Student: The target is PhnG, a subunit of alpha-D-ribose 1-methylphosphonate 5-triphosphate synthase from Hyphomicrobiales: MSDTTPPPRAIEPRESAFNPDRLDRRSWISTLALAPLTDLDALWDGLADKPSFLWLKAPQRGAAMVRARAGGTGQKFNLGEMTITRCVVQLSTGEAGVAYVAGRSCRHAALAAVFDALLQREDEMDGPIRRGVERLAREIAKRRRRVANEVAASKVDFAMLVQEAGR

The starting minibinder is: SVEEPIAYFVEKFRKMTEDEAFDYVLNVLEKVKNDKEDFDFYSEAFIKAGEEVFGSPQSMILAIEGFKN

Predicted complex (target, then binder):
């Protein structure tokens, strides 16, 4: 047997990121939408080089239908419309980022979209933006445990919104 | 077309939140994006007015960067 291939140990450390704490895209989009704007500002201010990108859809306010379940059981009803601010950007390297943020802040939607695009780059697999957003996700989860139902009650099916914006 | 000095934008920004200024800046830059001289003039003025009123140019840089490629 002339197999000179080294053991797969060299590719396991990065590829075996079966780390349950690593955010997938659905989770970081939610984190970016929920994080305080001041935390996103700090992350933006801390970038040594601002990314080159284009507004594919500059931040713009719209309305979304909010549906909720009475008592969380099974009956849905329309709660009403709420303001959603949406944004789509494309990095000069090709990645497209999307944001749908509750409220009226175009700046929040812009930052969330830019960070979604940046997190898709291979050099961010272990990069500072990923670490910063994962830290924010842990802070949000800690607050959610303290204030039990507020975060859970604010459900928007973010994966469906991302699929529609990505089309 | 560049008759609005930095002092004008400082006064305008003082009547706004940082989010409102960001929206305003996006709208202006969209209108002048194809005129390099005007775009550069307004961009510099917005950065300076943002620094003066909001203590940081970073929101204005964010708005401006989306028009550069």
């Amino acid at each position: 047997m002339s197999d000179t291939t080294p053991p797969p140990r060299a590719i396991e450390p990065r590829e075996s990121a079966f780390n349950p704490d690593r955010l997938d895209r659905r989770s970081w989009i939610s984190t970016l939408a929920l994080a305080p704007l001041t935390d996103l500002d700090a992350l933006w201010d801390g970038l040594a080089d601002k990314p080159s990108f284009l507004w594919l859809k500059a931040p713009q306010r719209g309305a979304a239908m909010v549906r909720a379940r009475a008592g969380g059981t099974g009956q849905k009803f329309n709660l009403g419309e709420m303001t959603i601010t949406r944004c789509v950007v494309q990095l000069s390297t090709g990645e497209a980022g999307v944001a749908y943020v509750a409220g009226r802040s175009c700046r929040h939607a812009a930052l969330a979209a830019v960070f979604d695009a940046l997190l898709q780059r291979e050099d961010e697999m272990d990069g500072p933006i990923r670490r910063g957003v994962e830290r924010l996700a842990r802070e949000i989860a800690k607050r959610r445990r303290r204030v039990a139902n507020e975060v859970a009650a604010s459900k928007v099916d973010f994966a469906m919104l991302v699929q529609e914006a990505g089309r | 077309s560049v008759e609005e000095p930095i002092a004008y934008f400082v006064e305008k920004f003082r009547k706004m939140t940082e989010d409102e200024a960001f929206d305003y800046v996006l709208n202006v830059l969209e209108k002048v994006k194809n005129d390099k001289e005007d775009f550069d003039f307004y961009s510099e003025a917005f950065i300076k007015a943002g620094e003066e009123v909001f203590g940081s140019p970073q929101s204005m840089i964010l708005a401006i960067e989306g028009f550069k490629n």

All structures and binding effects here are computed, and only experiments could confirm them.

What does D19Y/L26K do to the binder?

Tutor: Predicted affinity is far lower than for the starting design, which stays the template. Binder D19 hydrogen-bonds to target S105 and forms a salt bridge with R107, while binder L26 rests on target W55 and P59. The mutant cannot be placed reliably, but removing an acid and adding a lysine probably suits this basic, partly hydrophobic surface poorly.

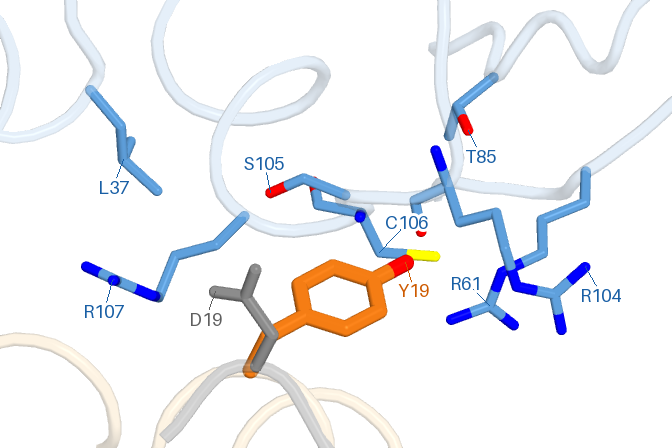
D19Y overlaid on the template's pose near target S105 and R107, with the old side chain gray, the new orange and target residues blue. In every panel, a dashed line is a polar contact in that particular model; the text follows the consensus of the predictions, so the two can differ.

Student: What about E65P/F67M?

Tutor: It underperforms badly in silico. In the template, E65 lies against target F53, and F67 against target W55. The new contacts are uncertain; proline may distort the binder's fourth helix, and methionine gives up an aromatic pairing.

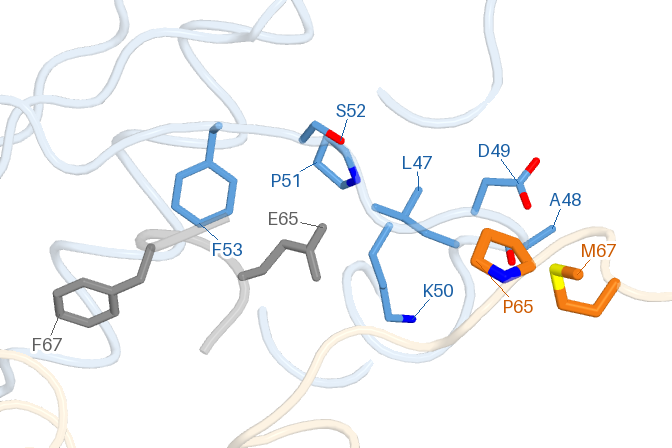
E65P/F67M overlaid on the template's pose near target K50 and F53.

Student: And L26Y/G66M?

Tutor: Far inferior by the score, with no dependable binding geometry. Template L26 touches target W55, and G66 shares a backbone hydrogen bond with that same tryptophan. Larger side chains could crowd this close approach.

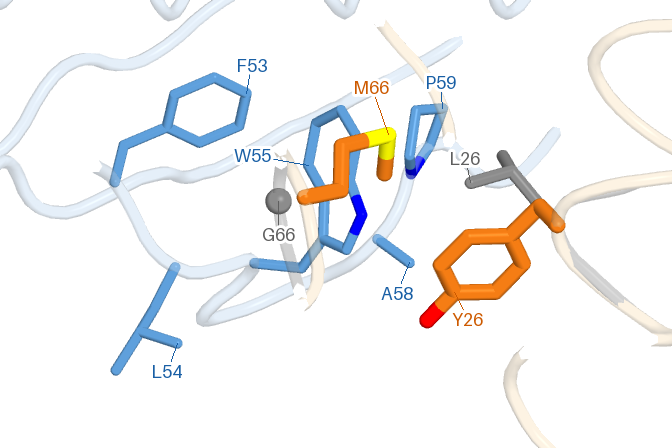
L26Y/G66M superposed on the template beside target W55 and P59.

Student: How does S59P/E65F fare?

Tutor: Its predicted affinity is much lower. Template S59 only grazes target R107, while E65 meets target F53. The mutant's placement is unresolved, but proline lacks a backbone NH and might disturb the fourth helix, whatever phenylalanine offers.

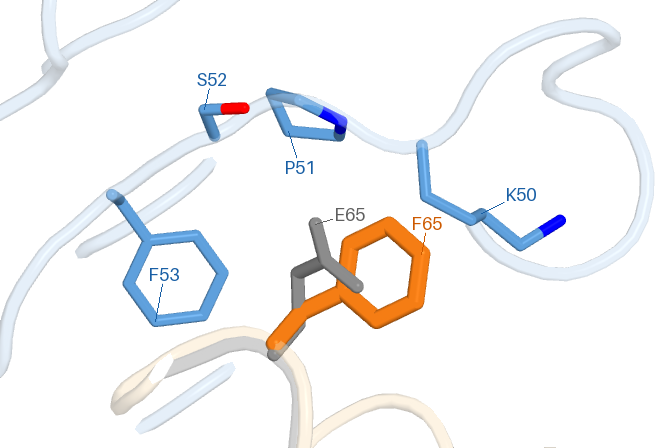
E65F beside target K50 and F53.

Student: What happens with E18L/F67L?

Tutor: It heavily underperforms in silico, and no clear complex emerges. Leucine can reproduce neither binder E18's salt bridge to target R107 nor F67's aromatic contact with target W55. Either loss could matter.

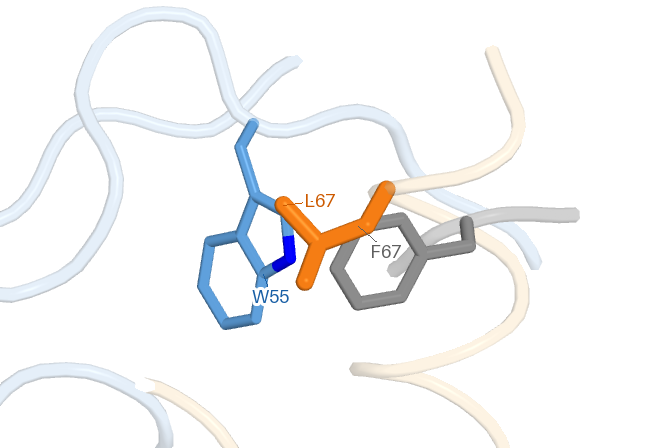
F67L beside target W55.

Student: And D19G/L62N?

Tutor: Predicted affinity is far lower, and the pose is uncertain. Template L62 sits among target W44, F53 and L111, a hydrophobic patch unlikely to welcome polar asparagine. Glycine also removes the binder carboxylate that engages target S105 and R107.

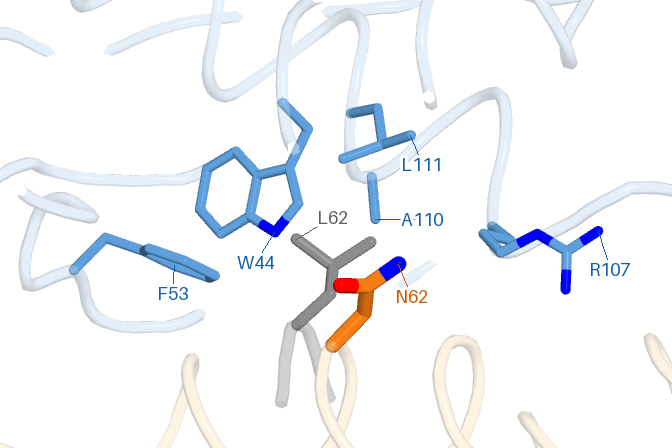
L62N among target W44, F53 and L111.

Student: What does L62T/E65V give?

Tutor: A mutant greatly inferior by the score, without trustworthy contacts. Both original residues lean on target F53. Their replacements are shorter and beta-branched, so they may reach less far and weaken the helix.

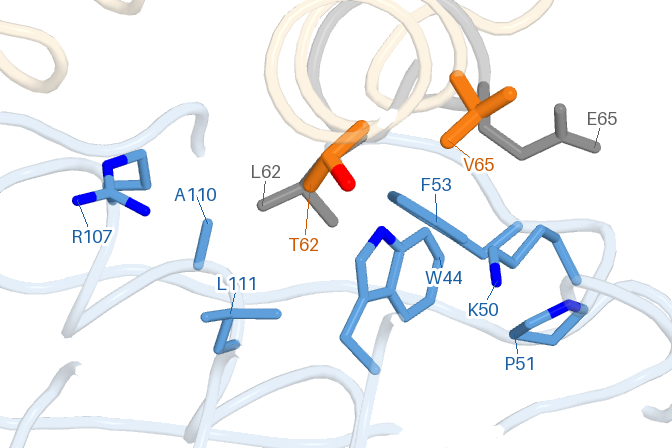
L62T/E65V overlaid on the template's pose near target W44, F53 and L111.

Student: How about E18M/D19R?

Tutor: It underperforms by a wide margin in silico. Both template acids pair with target R107, and this mutant removes them while adding a positive charge. Repulsion is plausible, though there is no reliable structure to show it.

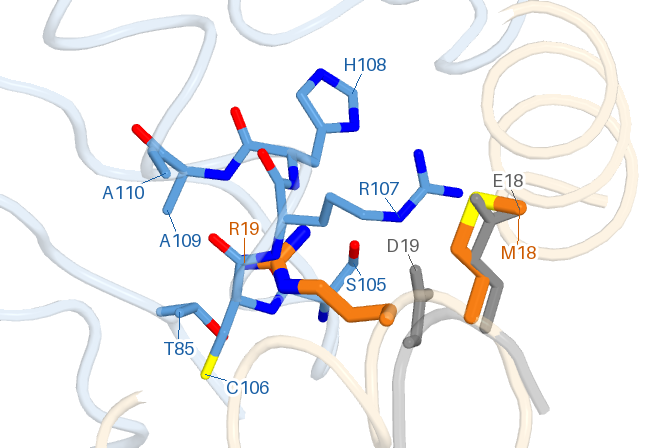
E18M/D19R superposed on the template near target S105 and R107.

Student: And E18W/F22E?

Tutor: Much lower predicted affinity, with no settled pose. Template F22 covers target C106, R107 and A110. Glutamate there would put a charge where a ring packs, while tryptophan forfeits binder E18's salt bridge.

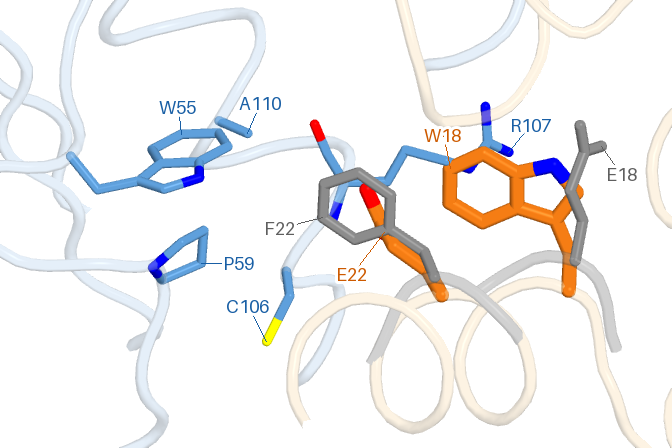
E18W/F22E overlaid on the template's pose near target C106, R107 and A110.

Student: What comes of Q58F/E65D?

Tutor: It is inferior by the score. Binder F58 keeps the backbone hydrogen bond to target W44 and the contact with D45, but merely rests against target K50, where glutamine made a hydrogen bond. Binder D65 still touches target F53. A ring may be ill suited between charged residues, though its effect isn't isolated.

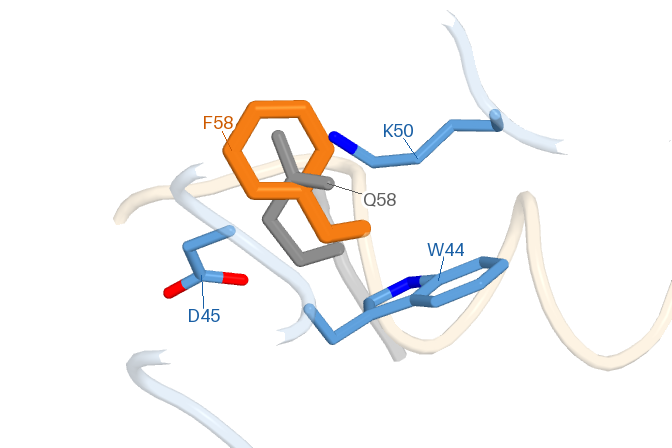
Q58F near target W44, D45 and K50.

Student: What about F22L/E65D?

Tutor: Predicted affinity is far lower, and the mutant has no convincing placement. Both side chains shrink, possibly loosening the packing that template F22 makes around target A110 and E65 makes on target F53.

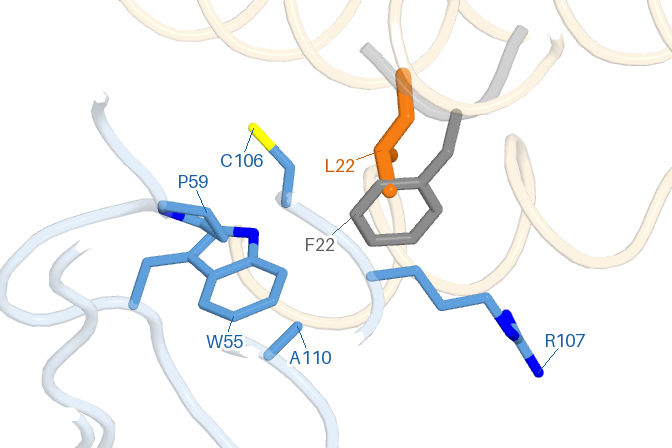
F22L near target C106, R107 and A110.

Student: And F22L/E65R?

Tutor: It underperforms the template in silico. Binder R65 retains target F53, adds packing on K50 and hydrogen-bonds to the K50 and P51 backbones. However, binder L22 no longer reaches target A110, and both E18 and D19 lose their salt bridges to target R107, although D19 gains hydrogen bonds to the target backbone. The drop is smaller than with F22L/E65D, suggesting that arginine serves better than aspartate at 65 in this background.

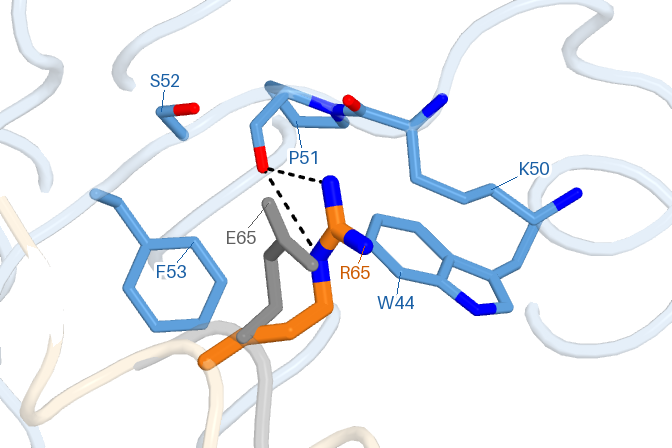
E65R beside target K50, P51 and F53.

Student: How does D23E/F67Y do?

Tutor: It outperforms in silico and becomes the template. Binder E23 keeps aspartate's salt bridge to target R61 and contact with C106, and Y67 stays against target W55. Elsewhere, binder F22 now reaches target W55, and E65 reaches target K50. A longer acid and a retained ring may let the helices settle more snugly, but neither mutation can be credited alone.

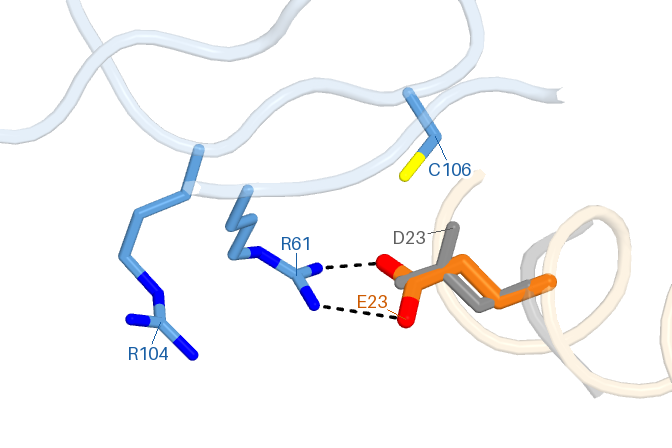
D23E near target R61 and C106.

Student: What does Q58E/E65M do on that template?

Tutor: Predicted affinity is lower. Binder E58 loses glutamine's hydrogen bonds to target W44 and K50 and brings a negative charge close to target D45. Binder M65 adds target W44 to its K50 and F53 contacts, which apparently fails to compensate.

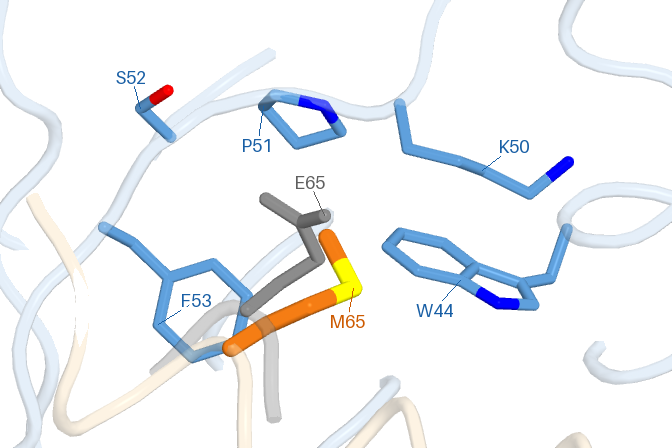
E65M near target W44, K50 and F53.

Student: And S56N/Q58S?

Tutor: This mutant is superior by the score, so both mutations join the template. Binder S58 keeps the backbone bond to target W44, gives up the bond to K50 and gains one to D45. A small hydrogen-bond donor seems to suit that acid. Binder loop residue 56, previously without a steady contact, now just brushes target D45 and may also contribute.

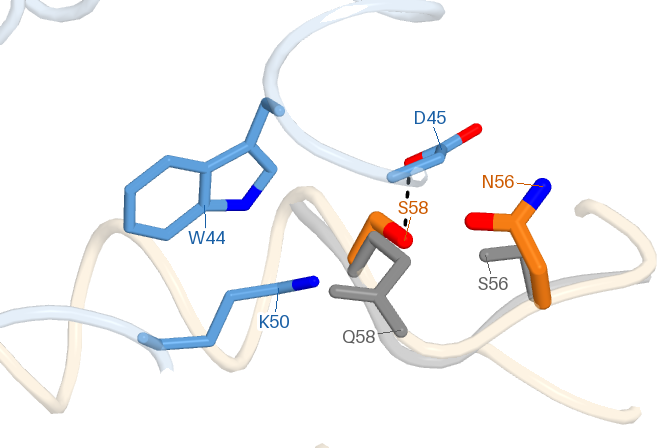
S56N/Q58S near target W44, D45 and K50.

Student: What about A7K/D40E?

Tutor: Predicted affinity is essentially unchanged, and the template stays. These positions, in the binder's first and third helices, make no lasting target contact before or after.

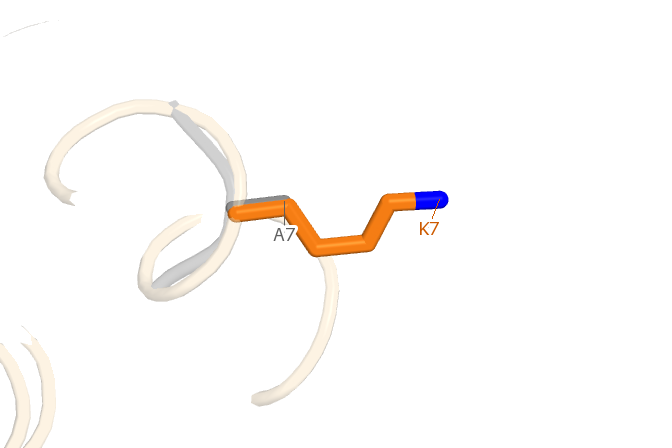
A7K, with no target residue near enough to draw.

Student: And A7K/Y24F?

Tutor: It underperforms in silico and is not kept. Neither position steadily touches the target in either form, so the contacts don't explain the loss.

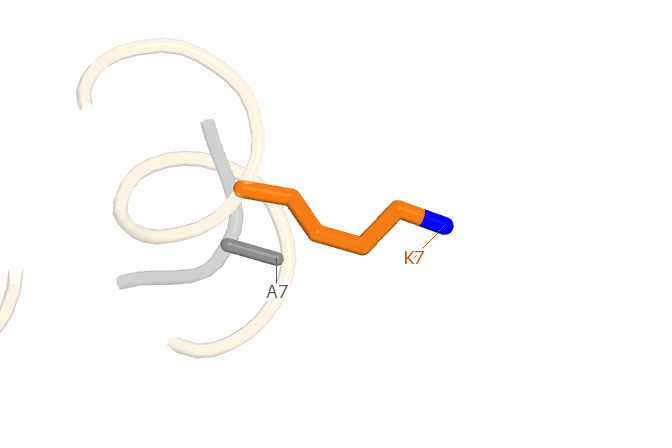
A7K, with no target residue within drawing range.

Student: Which design is best overall?

Tutor: The one carrying D23E/S56N/Q58S/F67Y, with a confidently modelled interface and far higher predicted affinity than the start: SVEEPIAYFVEKFRKMTEDEAFEYVLNVLEKVKNDKEDFDFYSEAFIKAGEEVFGNPSSMILAIEGYKN

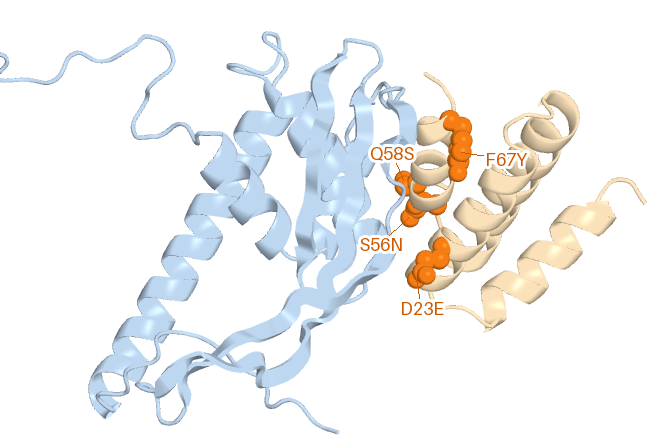
The whole final complex, with the target pale blue, the binder pale orange and the side chains of D23E/S56N/Q58S/F67Y as orange spheres.

Student: So what does this target want from a binder?

Tutor: The predictions favor acids beside hydrophobic residues on the binder's second helix. D19 pairs with target R107, E18 lies against that arginine, and E23 pairs with target R61. Binder F22 supplies a ring across target W55, C106, R107 and A110, while L26 covers target W55 and P59.

On the fourth helix, they favor a small polar donor at 58 facing target D45, leucine at 62 against target W44, F53 and L111, and a long side chain such as glutamate at 65 along target K50 and F53. Target W55 takes backbone hydrogen bonds from binder A63 and G66, and aromatic packing from Y67.

They disfavor prolines in that helix, bulk at 66, an acid or a ring at 58, smaller or polar residues at 22 and 62, and losing the acids facing target R107. Since the mutations come in pairs, each of these single-position preferences remains an inference.